Target, the thioredoxin domain-containing protein from Chlorella: MQAPQLVTPTPLADAAALADALQRDRLQVVELYADWAGPTQALPTFWRKVAMEHGGQLPLDLSTACYEKCHDAPALAGHSSTSQPKFLLFKGGKQVACVEGVDPPGLLAAVNKQLAAASGAAAAHRSSDSEEE

Starting minibinder: GIIEALERLGKAAKENGNEKLRVQVAKLLELAYNYKKGRVESAIESGREYLEDVADSEESEFARRYLDLAESLGDSSPEEVLEELLDMALRLQ

Predicted starting complex, target first:
């Protein structure tokens, strides 16, 4: 049995750190949270399971950002400080998804969609003639 | 309504340095938002993972109550959910 591994998000201290993270050539998942509320502690098991499904390593970069410390960042335009955290997915410096709240099935679906798009899996043979072969 | 009440309590807990209360109110807000959005399965899944993460700690009783409430959301009226959330918050003190 493989020993559990805790996945620890990288805290992004300010708008410059966020901007640097968003330029990386990997799917970026950023938890945006309000300072008084703090980042969620509800997802360590979730990310560990995602990592295990991909050979023991996350196929993405996971970060947290406090809205009050990062709000000047252009990537956060249109967002606000709320008690419901958001998980923002970025590709190529652009937001491609936003999962509001602690929603493990929704977050998994959003992550898998973006990982499949990066591999070109959307062009896979999904002919309607042959659903179950 | 209940979101605003929990937010005020959580902000007060932060201002008073009561970190345990702040964290637990933030957890209750997670549940309240999932209920408001009709995401019952998400509430249950997050509750199961939460209980797994704290099973051998003092927080395990609170996590069990969280999961019990999450499992009942599909059959609960807004009034029942509000009453249980308030009861859980009051028992934190």
């Amino acid at each position: 049995m493989q020993a559990p591994q805790l996945v620890t998000p990288t805290p992004l201290a300010d708008a410059a750190a966020l901007a640097d993270a968003l330029q990386r050539d990997r799917l970026q998942v950023v938890e945006l949270y309000a300072d008084w509320a703090g980042p969620t502690q509800a997802l360590p098991t979730f990310w560990r399971k995602v990592a295990m499904e991909h050979g023991g390593q996350l196929p993405l970069d996971l970060s947290t950002a406090c809205y009050e410390k990062c709000h000047d960042a252009p990537a956060l335009a249109g967002h606000s400080s709320t008690s419901q955290p958001k998980f923002l997915l970025f590709k190529g410096g652009k937001q491609v998804a936003c999962v509001e709240g602690v929603d493990p099935p929704g977050l998994l679906a959003a992550v898998n969609k973006q990982l499949a798009a990066a591999s070109g899996a959307a062009a896979a043979h999904r002919s309607s003639d042959s659903e179950e072969e | 309504g209940i979101i605003e009440a929990l937010e005020r309590l959580g902000k007060a807990a932060k201002e008073n340095g009561n970190e345990k209360l702040r964290v637990q109110v933030a957890k209750l807000l997670e549940l309240a938002y999932n209920y408001k959005k009709g995401r019952v399965e998400s509430a249950i899944e997050s509750g199961r993972e939460y209980l797994e993460d704290v099973a051998d700690s003092e927080e395990s009783e609170f996590a069990r109550r969280y999961l019990d409430l999450a499992e009942s959301l599909g059959d609960s009226s807004p009034e029942e959910v509000l009453e249980e959330l308030l009861d859980m918050a009051l028992r934190l003190q």

Structures and binding changes alike are computed predictions for each variant, not measurements.

## Candidate 1

If the binder undergoes Y33K+R39K, its complex with the target is predicted to form far less readily. Lys33 keeps the tyrosine's hydrogen bond to target Ser83 but stops packing against that residue. In the binder's loop, Lys39 keeps the salt bridge to target Asp103 but loses the arginine's packing there and its hydrogen bond to the target's Glu100 backbone. Either replacement could be responsible, and the starting sequence remains the working design.

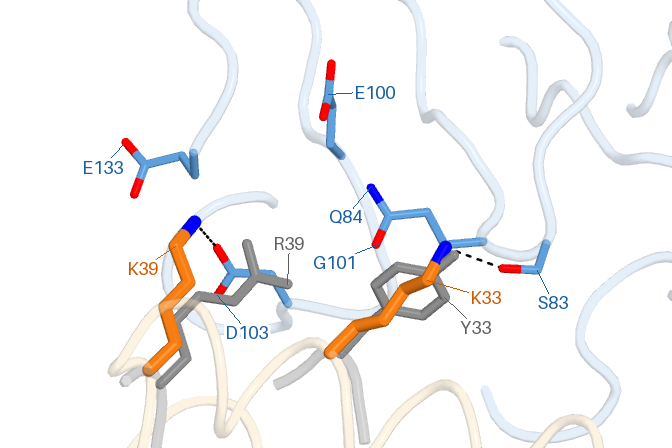
Y33K and R39K beside target Ser83, Gln84, Glu100 and Asp103, with old side chains in gray, new ones in orange and target residues in blue. The close-ups each come from a single predicted structure, whose polar contacts are dashed; the text follows the consensus of the predictions, so the two can differ.

## Candidate 2

In our computational screen, R39K+E49K is predicted to weaken binding. Lys39 again holds only its salt bridge. On helix 3, Glu49 lies against target Thr45 and Phe46 and pairs with target Lys49, whereas the new lysine merely grazes the surface. Binder Glu52 also loses its bridge to target Arg48. Repulsion from this basic patch may contribute.

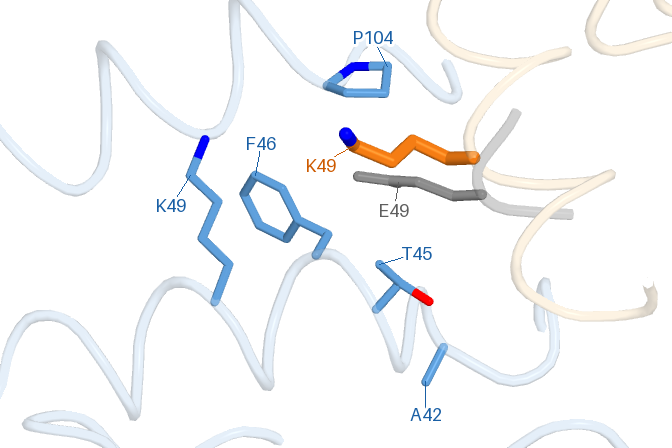
E49K near target Thr45, Phe46, Lys49 and Pro104.

## Candidate 3

Predicted affinity with R22Y+E52R shows a steep decline from the working design. Beforehand, Arg22 on helix 2 hydrogen-bonds to the backbone of target Ala37, and Glu52 on helix 3 pairs with target Arg48. The variant cannot be placed reliably, so its contacts are unknown. Losing arginine's reach and reversing the charge at 52 are both plausible causes.

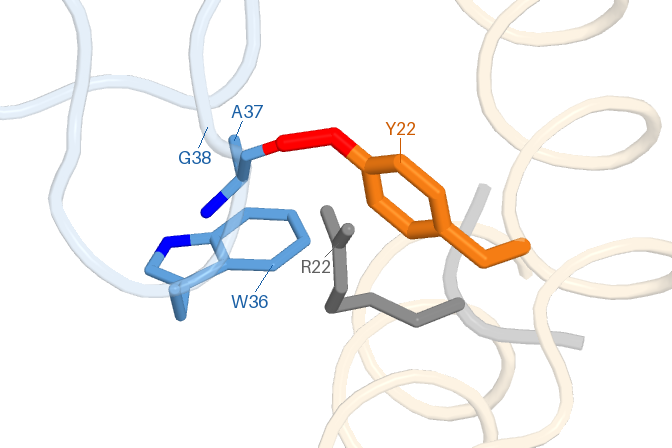
R22Y near target Trp36, Ala37 and Gly38.

## Candidate 4

It seems that E49L, when placed in the working design, is favorable to predicted binding. Leucine gives up the salt bridge to target Lys49, keeps the packing against target Thr45 and Phe46, and adds Pro104. Binder Glu52 takes over the bridge and Ser46 gains a hydrogen bond to the backbone of target Val102, though binder Lys14 loses one to target Asp35. This largely nonpolar patch probably suits a hydrophobic side chain. E49L is carried forward.

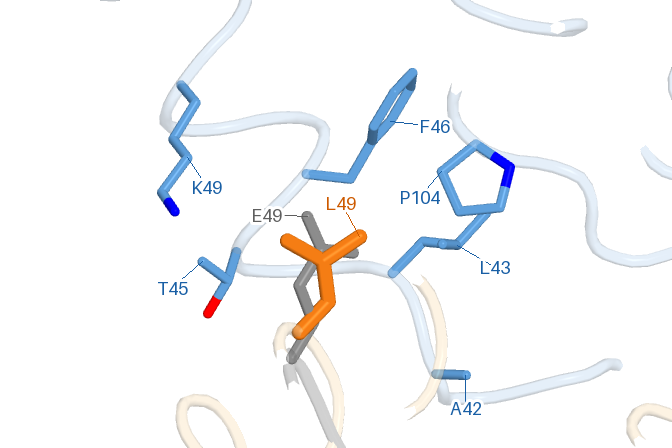
E49L among target Thr45, Phe46, Lys49 and Pro104.

## Candidate 5

Against the target, E30M+S46L makes for an essentially unchanged binder in the prediction. Met30 on helix 2 trades a hydrogen bond to target Thr40 for packing against Thr40 and Ala42. Leu46 on helix 3 likewise trades its hydrogen bond to target Val102 for nonpolar contact. Gains and losses may cancel, and neither replacement is kept.

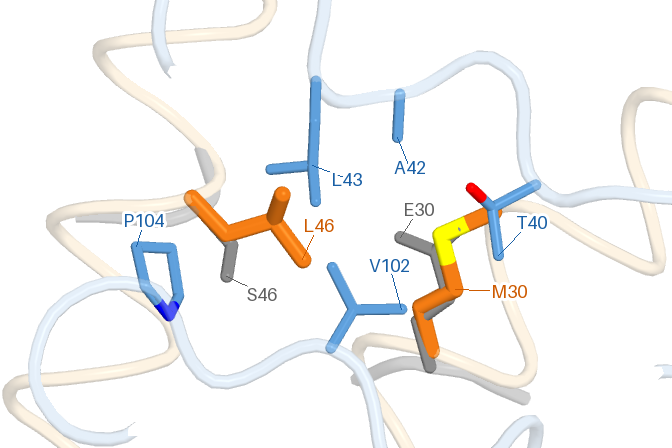
E30M and S46L near target Thr40, Ala42, Val102 and Pro104.

## Candidate 6

With K11R+Y50A, the complex is expected to form less readily. Arg11 on helix 1 rests against target Trp36 as lysine does, while Ala50 on helix 3 loses the tyrosine's faint contact with target Ala42. Contacts around Trp36 rearrange, binder Leu49 leaves target Pro104, and binder Glu52 loses its salt bridge. Removing the ring may unsettle helix 3, but the two replacements are not separated here.

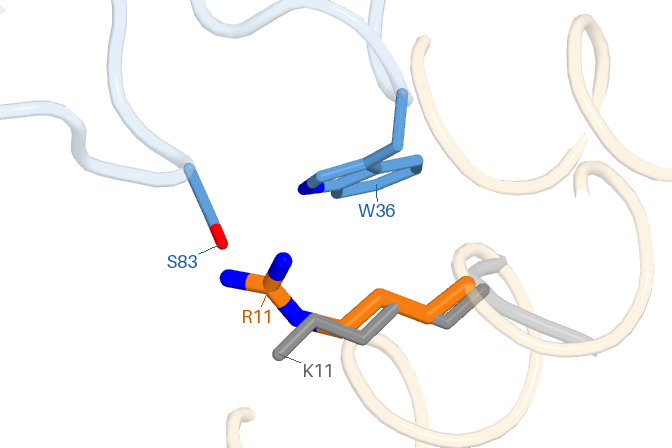
K11R beside target Trp36 and Ser83.

## Candidate 7

The screen predicts that L49S+E52H weakens binding. Ser49 only brushes target Thr45, giving up leucine's packing, and His52 makes no lasting contact in place of the bridge to target Lys49. Binder Ser46 and Asp53 also lose hydrogen bonds to the target backbone, suggesting a looser grip along helix 3.

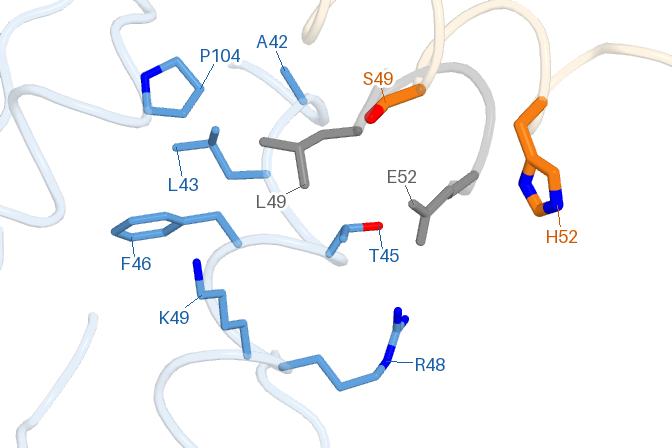
L49S and E52H near target Thr45, Phe46, Lys49 and Pro104.

## Candidate 8

Computed affinity with Y50E falls far below that of the working design. Tyr50 makes only marginal contact with target Ala42, and the variant has no dependable placement, so direct contacts do not explain the drop. The ring may support the binder's own structure, or a charge may be poorly tolerated here.

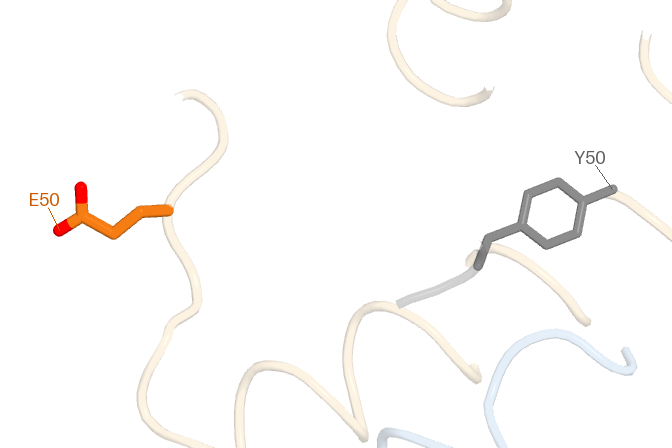
Y50E, with the variant laid onto the working design's pose and no target residue close enough to draw.

## Candidate 9

R39N+Y50V makes for a much worse predicted binder. The short, neutral Asn39 scarcely reaches target Asp103, losing both the salt bridge and the hydrogen bond to target Glu100. Val50 sits more firmly against target Ala42 than tyrosine does, but this does not rescue the pair. Losing either the arginine or the aromatic ring could be costly.

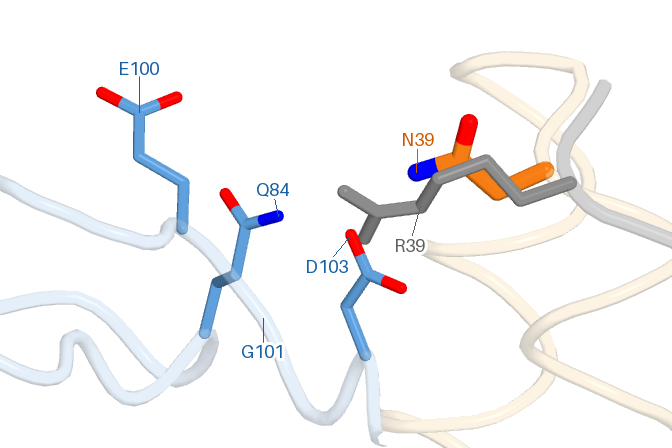
R39N near target Glu100, Gly101 and Asp103.

## Candidate 10

In the working design, K11E seems inconsequential for modelled binding. Glu11 still lies against target Trp36, which suggests that the side chain's carbon stem matters more here than its charge. The replacement is not kept.

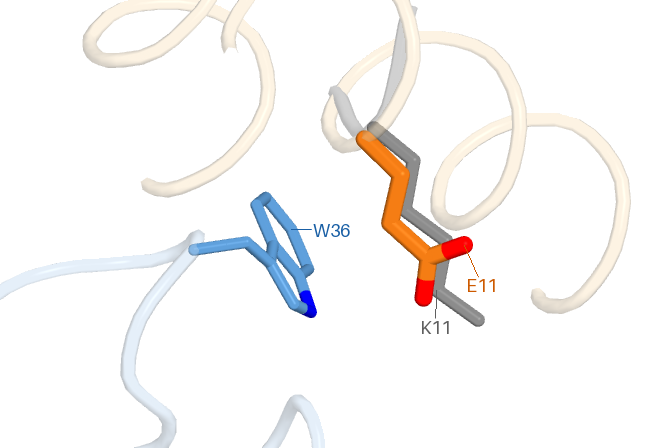
K11E beside target Trp36.

## Candidate 11

If the binder takes on E52S+D53R, the complex is predicted to form less readily. Ser52 loses the bridge to target Lys49. On helix 3, Arg53 gives up aspartate's hydrogen bonds to target Thr45 and bonds to the backbone of target Gln41 instead. Removing acids and adding a positive charge probably fits poorly near the target's Arg48 and Lys49.

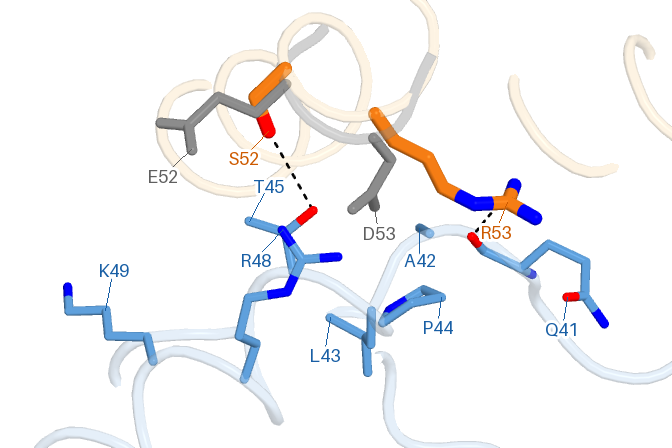
E52S and D53R near target Gln41, Thr45, Arg48 and Lys49.

## Candidate 12

In the screen, Y33Q+E52P is predicted to weaken binding sharply. Gln33 on helix 2, like the earlier lysine, keeps the hydrogen bond to target Ser83 without the ring's packing there. Pro52 loses contact with target Thr45 and Lys49 and, lacking a backbone amide hydrogen, may distort helix 3. Their separate costs are unknown.

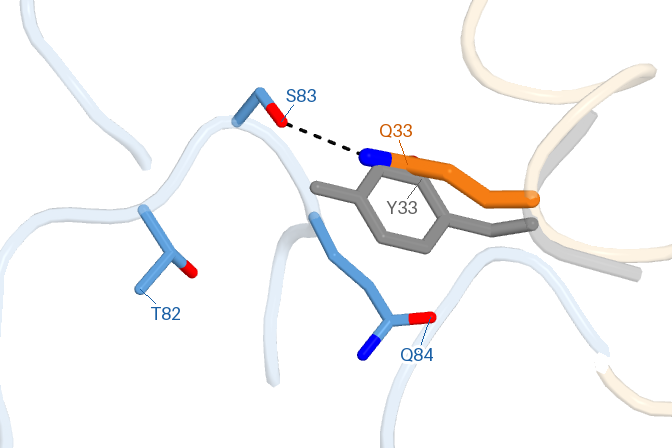
Y33Q beside target Thr82, Ser83 and Gln84.

## Candidate 13

Predicted affinity with D53E shows no real departure from the working design. The longer acid still meets target Pro44 and hydrogen-bonds to Thr45, though it loses the packing and backbone bond at that threonine. Either acid appears adequate, and the working design keeps Asp53.

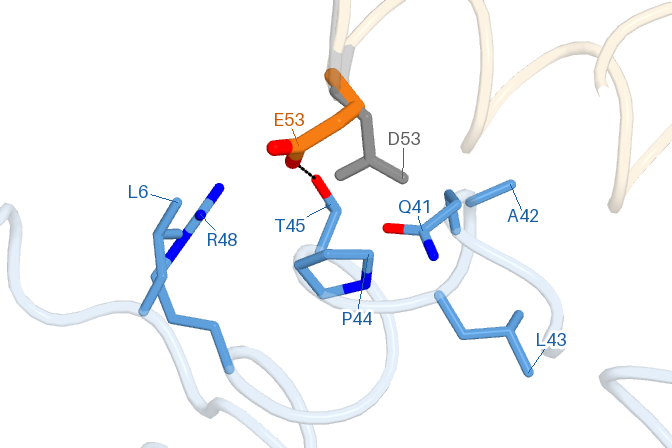
D53E near target Pro44, Thr45 and Arg48.

## Candidate 14

Against the target, G10W+E30L is expected to make a far worse binder. Trp10 on helix 1 presses against target Trp36 and Ala37, where glycine has little contact. Leu30 exchanges the hydrogen bond to target Thr40 for packing with Thr40 and Pro85. Meanwhile, binder Glu7, Leu29 and Ser46 lose interactions with target Ser83, Trp36 and Val102, respectively. The added bulk may displace these neighbors.

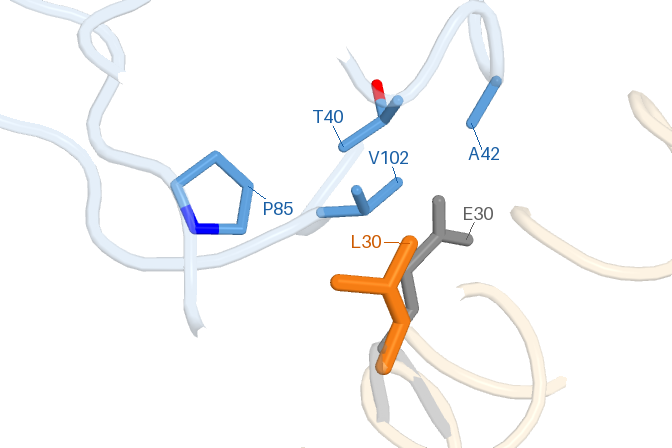
E30L among target Thr40, Ala42, Pro85 and Val102.

## Candidate 15

It seems that G10D+R39E is strongly unfavorable to predicted binding. No trustworthy arrangement of the complex emerges, so only the old contacts offer clues. Glu39 would put an acid opposite target Asp103, the arginine's former partner, while Asp10 would add a charge close to target Trp36.

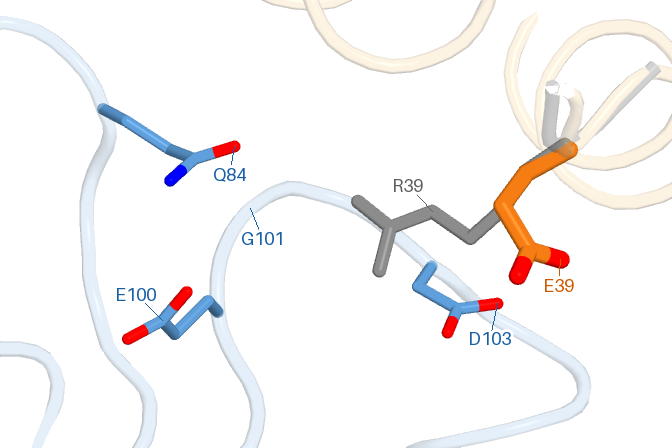
R39E near target Glu100 and Asp103, with the variant laid onto the working design's pose.

## Candidate 16

With K27L+D53E, the complex is predicted to form more readily. Leu27 on helix 2 only skims target Ala42, as lysine does. Glu53 keeps contact with target Pro44 and Thr45 and now bridges to Arg48. Binder Val23 and Tyr50 settle against target Gln41, and binder Arg22 against target Trp36. Since D53E alone is neutral, Leu27 appears to matter, by itself or together with Glu53, perhaps by letting its neighbors approach more closely. Both replacements are carried forward.

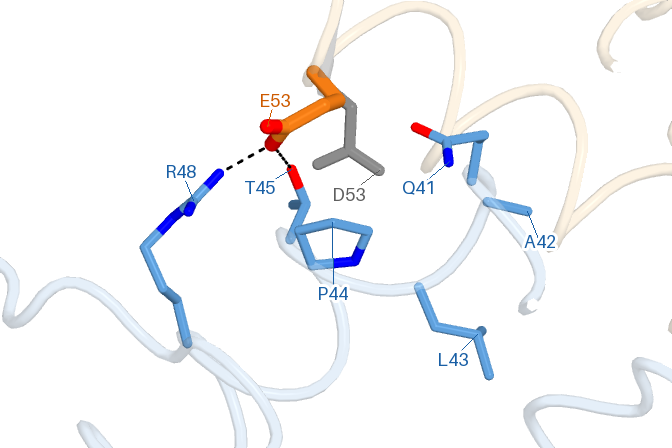
D53E near target Gln41, Pro44, Thr45 and Arg48.

## Candidate 17

Our screen predicts that L29V+E83D strengthens binding. Val29 on helix 2 keeps leucine's contact with target Trp36 and adds target Ser83. Binder position 83, on helix 5, has no stable target contact with either acid. A closer fit of the smaller valine is plausible, though no variant isolates it. Both replacements join the working design.

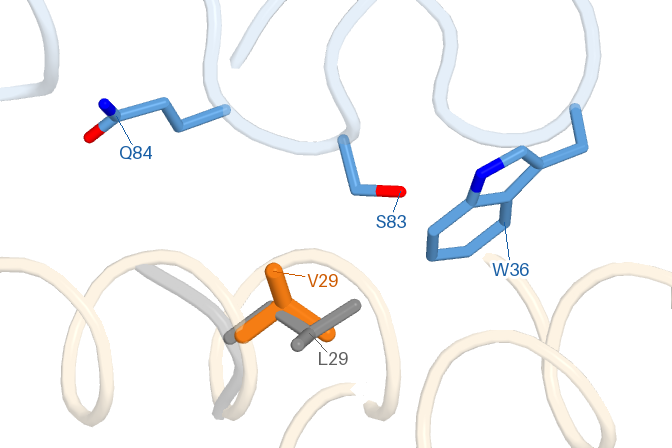
L29V beside target Trp36, Ser83 and Gln84.

## Candidate 18

Computed affinity with E45R stays about level with the working design. Arg45 on helix 3 keeps glutamate's contact with target Pro104 and extends to Pro105. Charge seems to matter little beside these prolines, and the replacement is not kept.

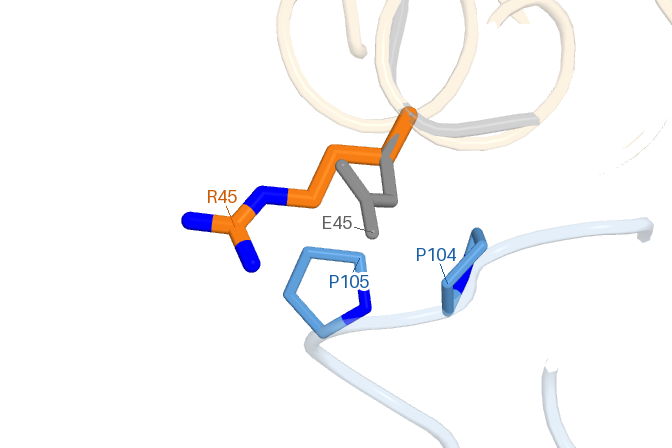
E45R beside target Pro104 and Pro105.

## What the predictions favor

The best design is candidate 17, which carries K27L+L29V+E49L+D53E+E83D. Its interface is modelled with confidence, and it is predicted to bind far better than the start.

Final sequence: GIIEALERLGKAAKENGNEKLRVQVALLVELAYNYKKGRVESAIESGRLYLEEVADSEESEFARRYLDLAESLGDSSPEEVLDELLDMALRLQ

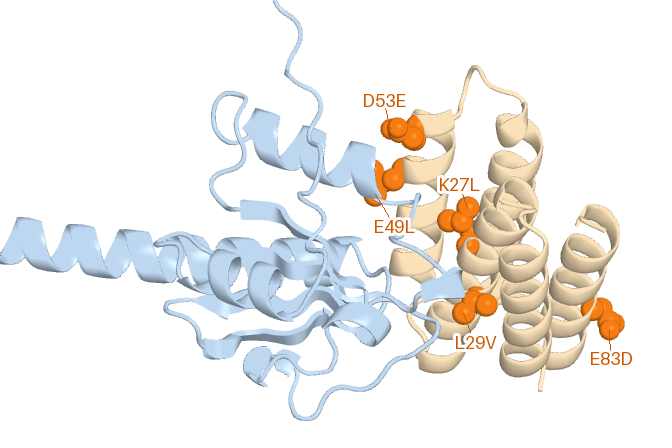
The final complex, with the target in pale blue, the binder in pale orange and side chains that differ from the start as orange spheres.

On binder helix 3, the predictions favor leucine at 49 against target Thr45, Phe46 and Pro104, the only gain traced to a lone replacement. Beside it they favor tyrosine at 50 and acids at 52 and 53, facing the target's Thr45 and its basic neighbors.

Target Trp36 is surrounded by binder Lys11, Lys14, Arg22, Val25, Ala26 and Val29. Modest hydrophobic side chains appear to suit binder positions 27 and 29. Binder Glu30 hydrogen-bonds to target Thr40, while binder Asn34, Lys37, Arg39, Ser42 and Ser46 supply polar partners for the target's Glu100 to Asp103 stretch. The binder's Gly10, Arg22, Tyr33 and Arg39 look worth preserving, although that evidence comes from paired replacements.

Binder positions 11 and 45 tolerate charge reversal. The predictions disfavor an acid at 50, along with combinations that shorten Arg39, remove the acid at 52, or add bulk or charge at 10. Extra packing alone does not assure better predicted binding, especially when existing contacts are lost in exchange.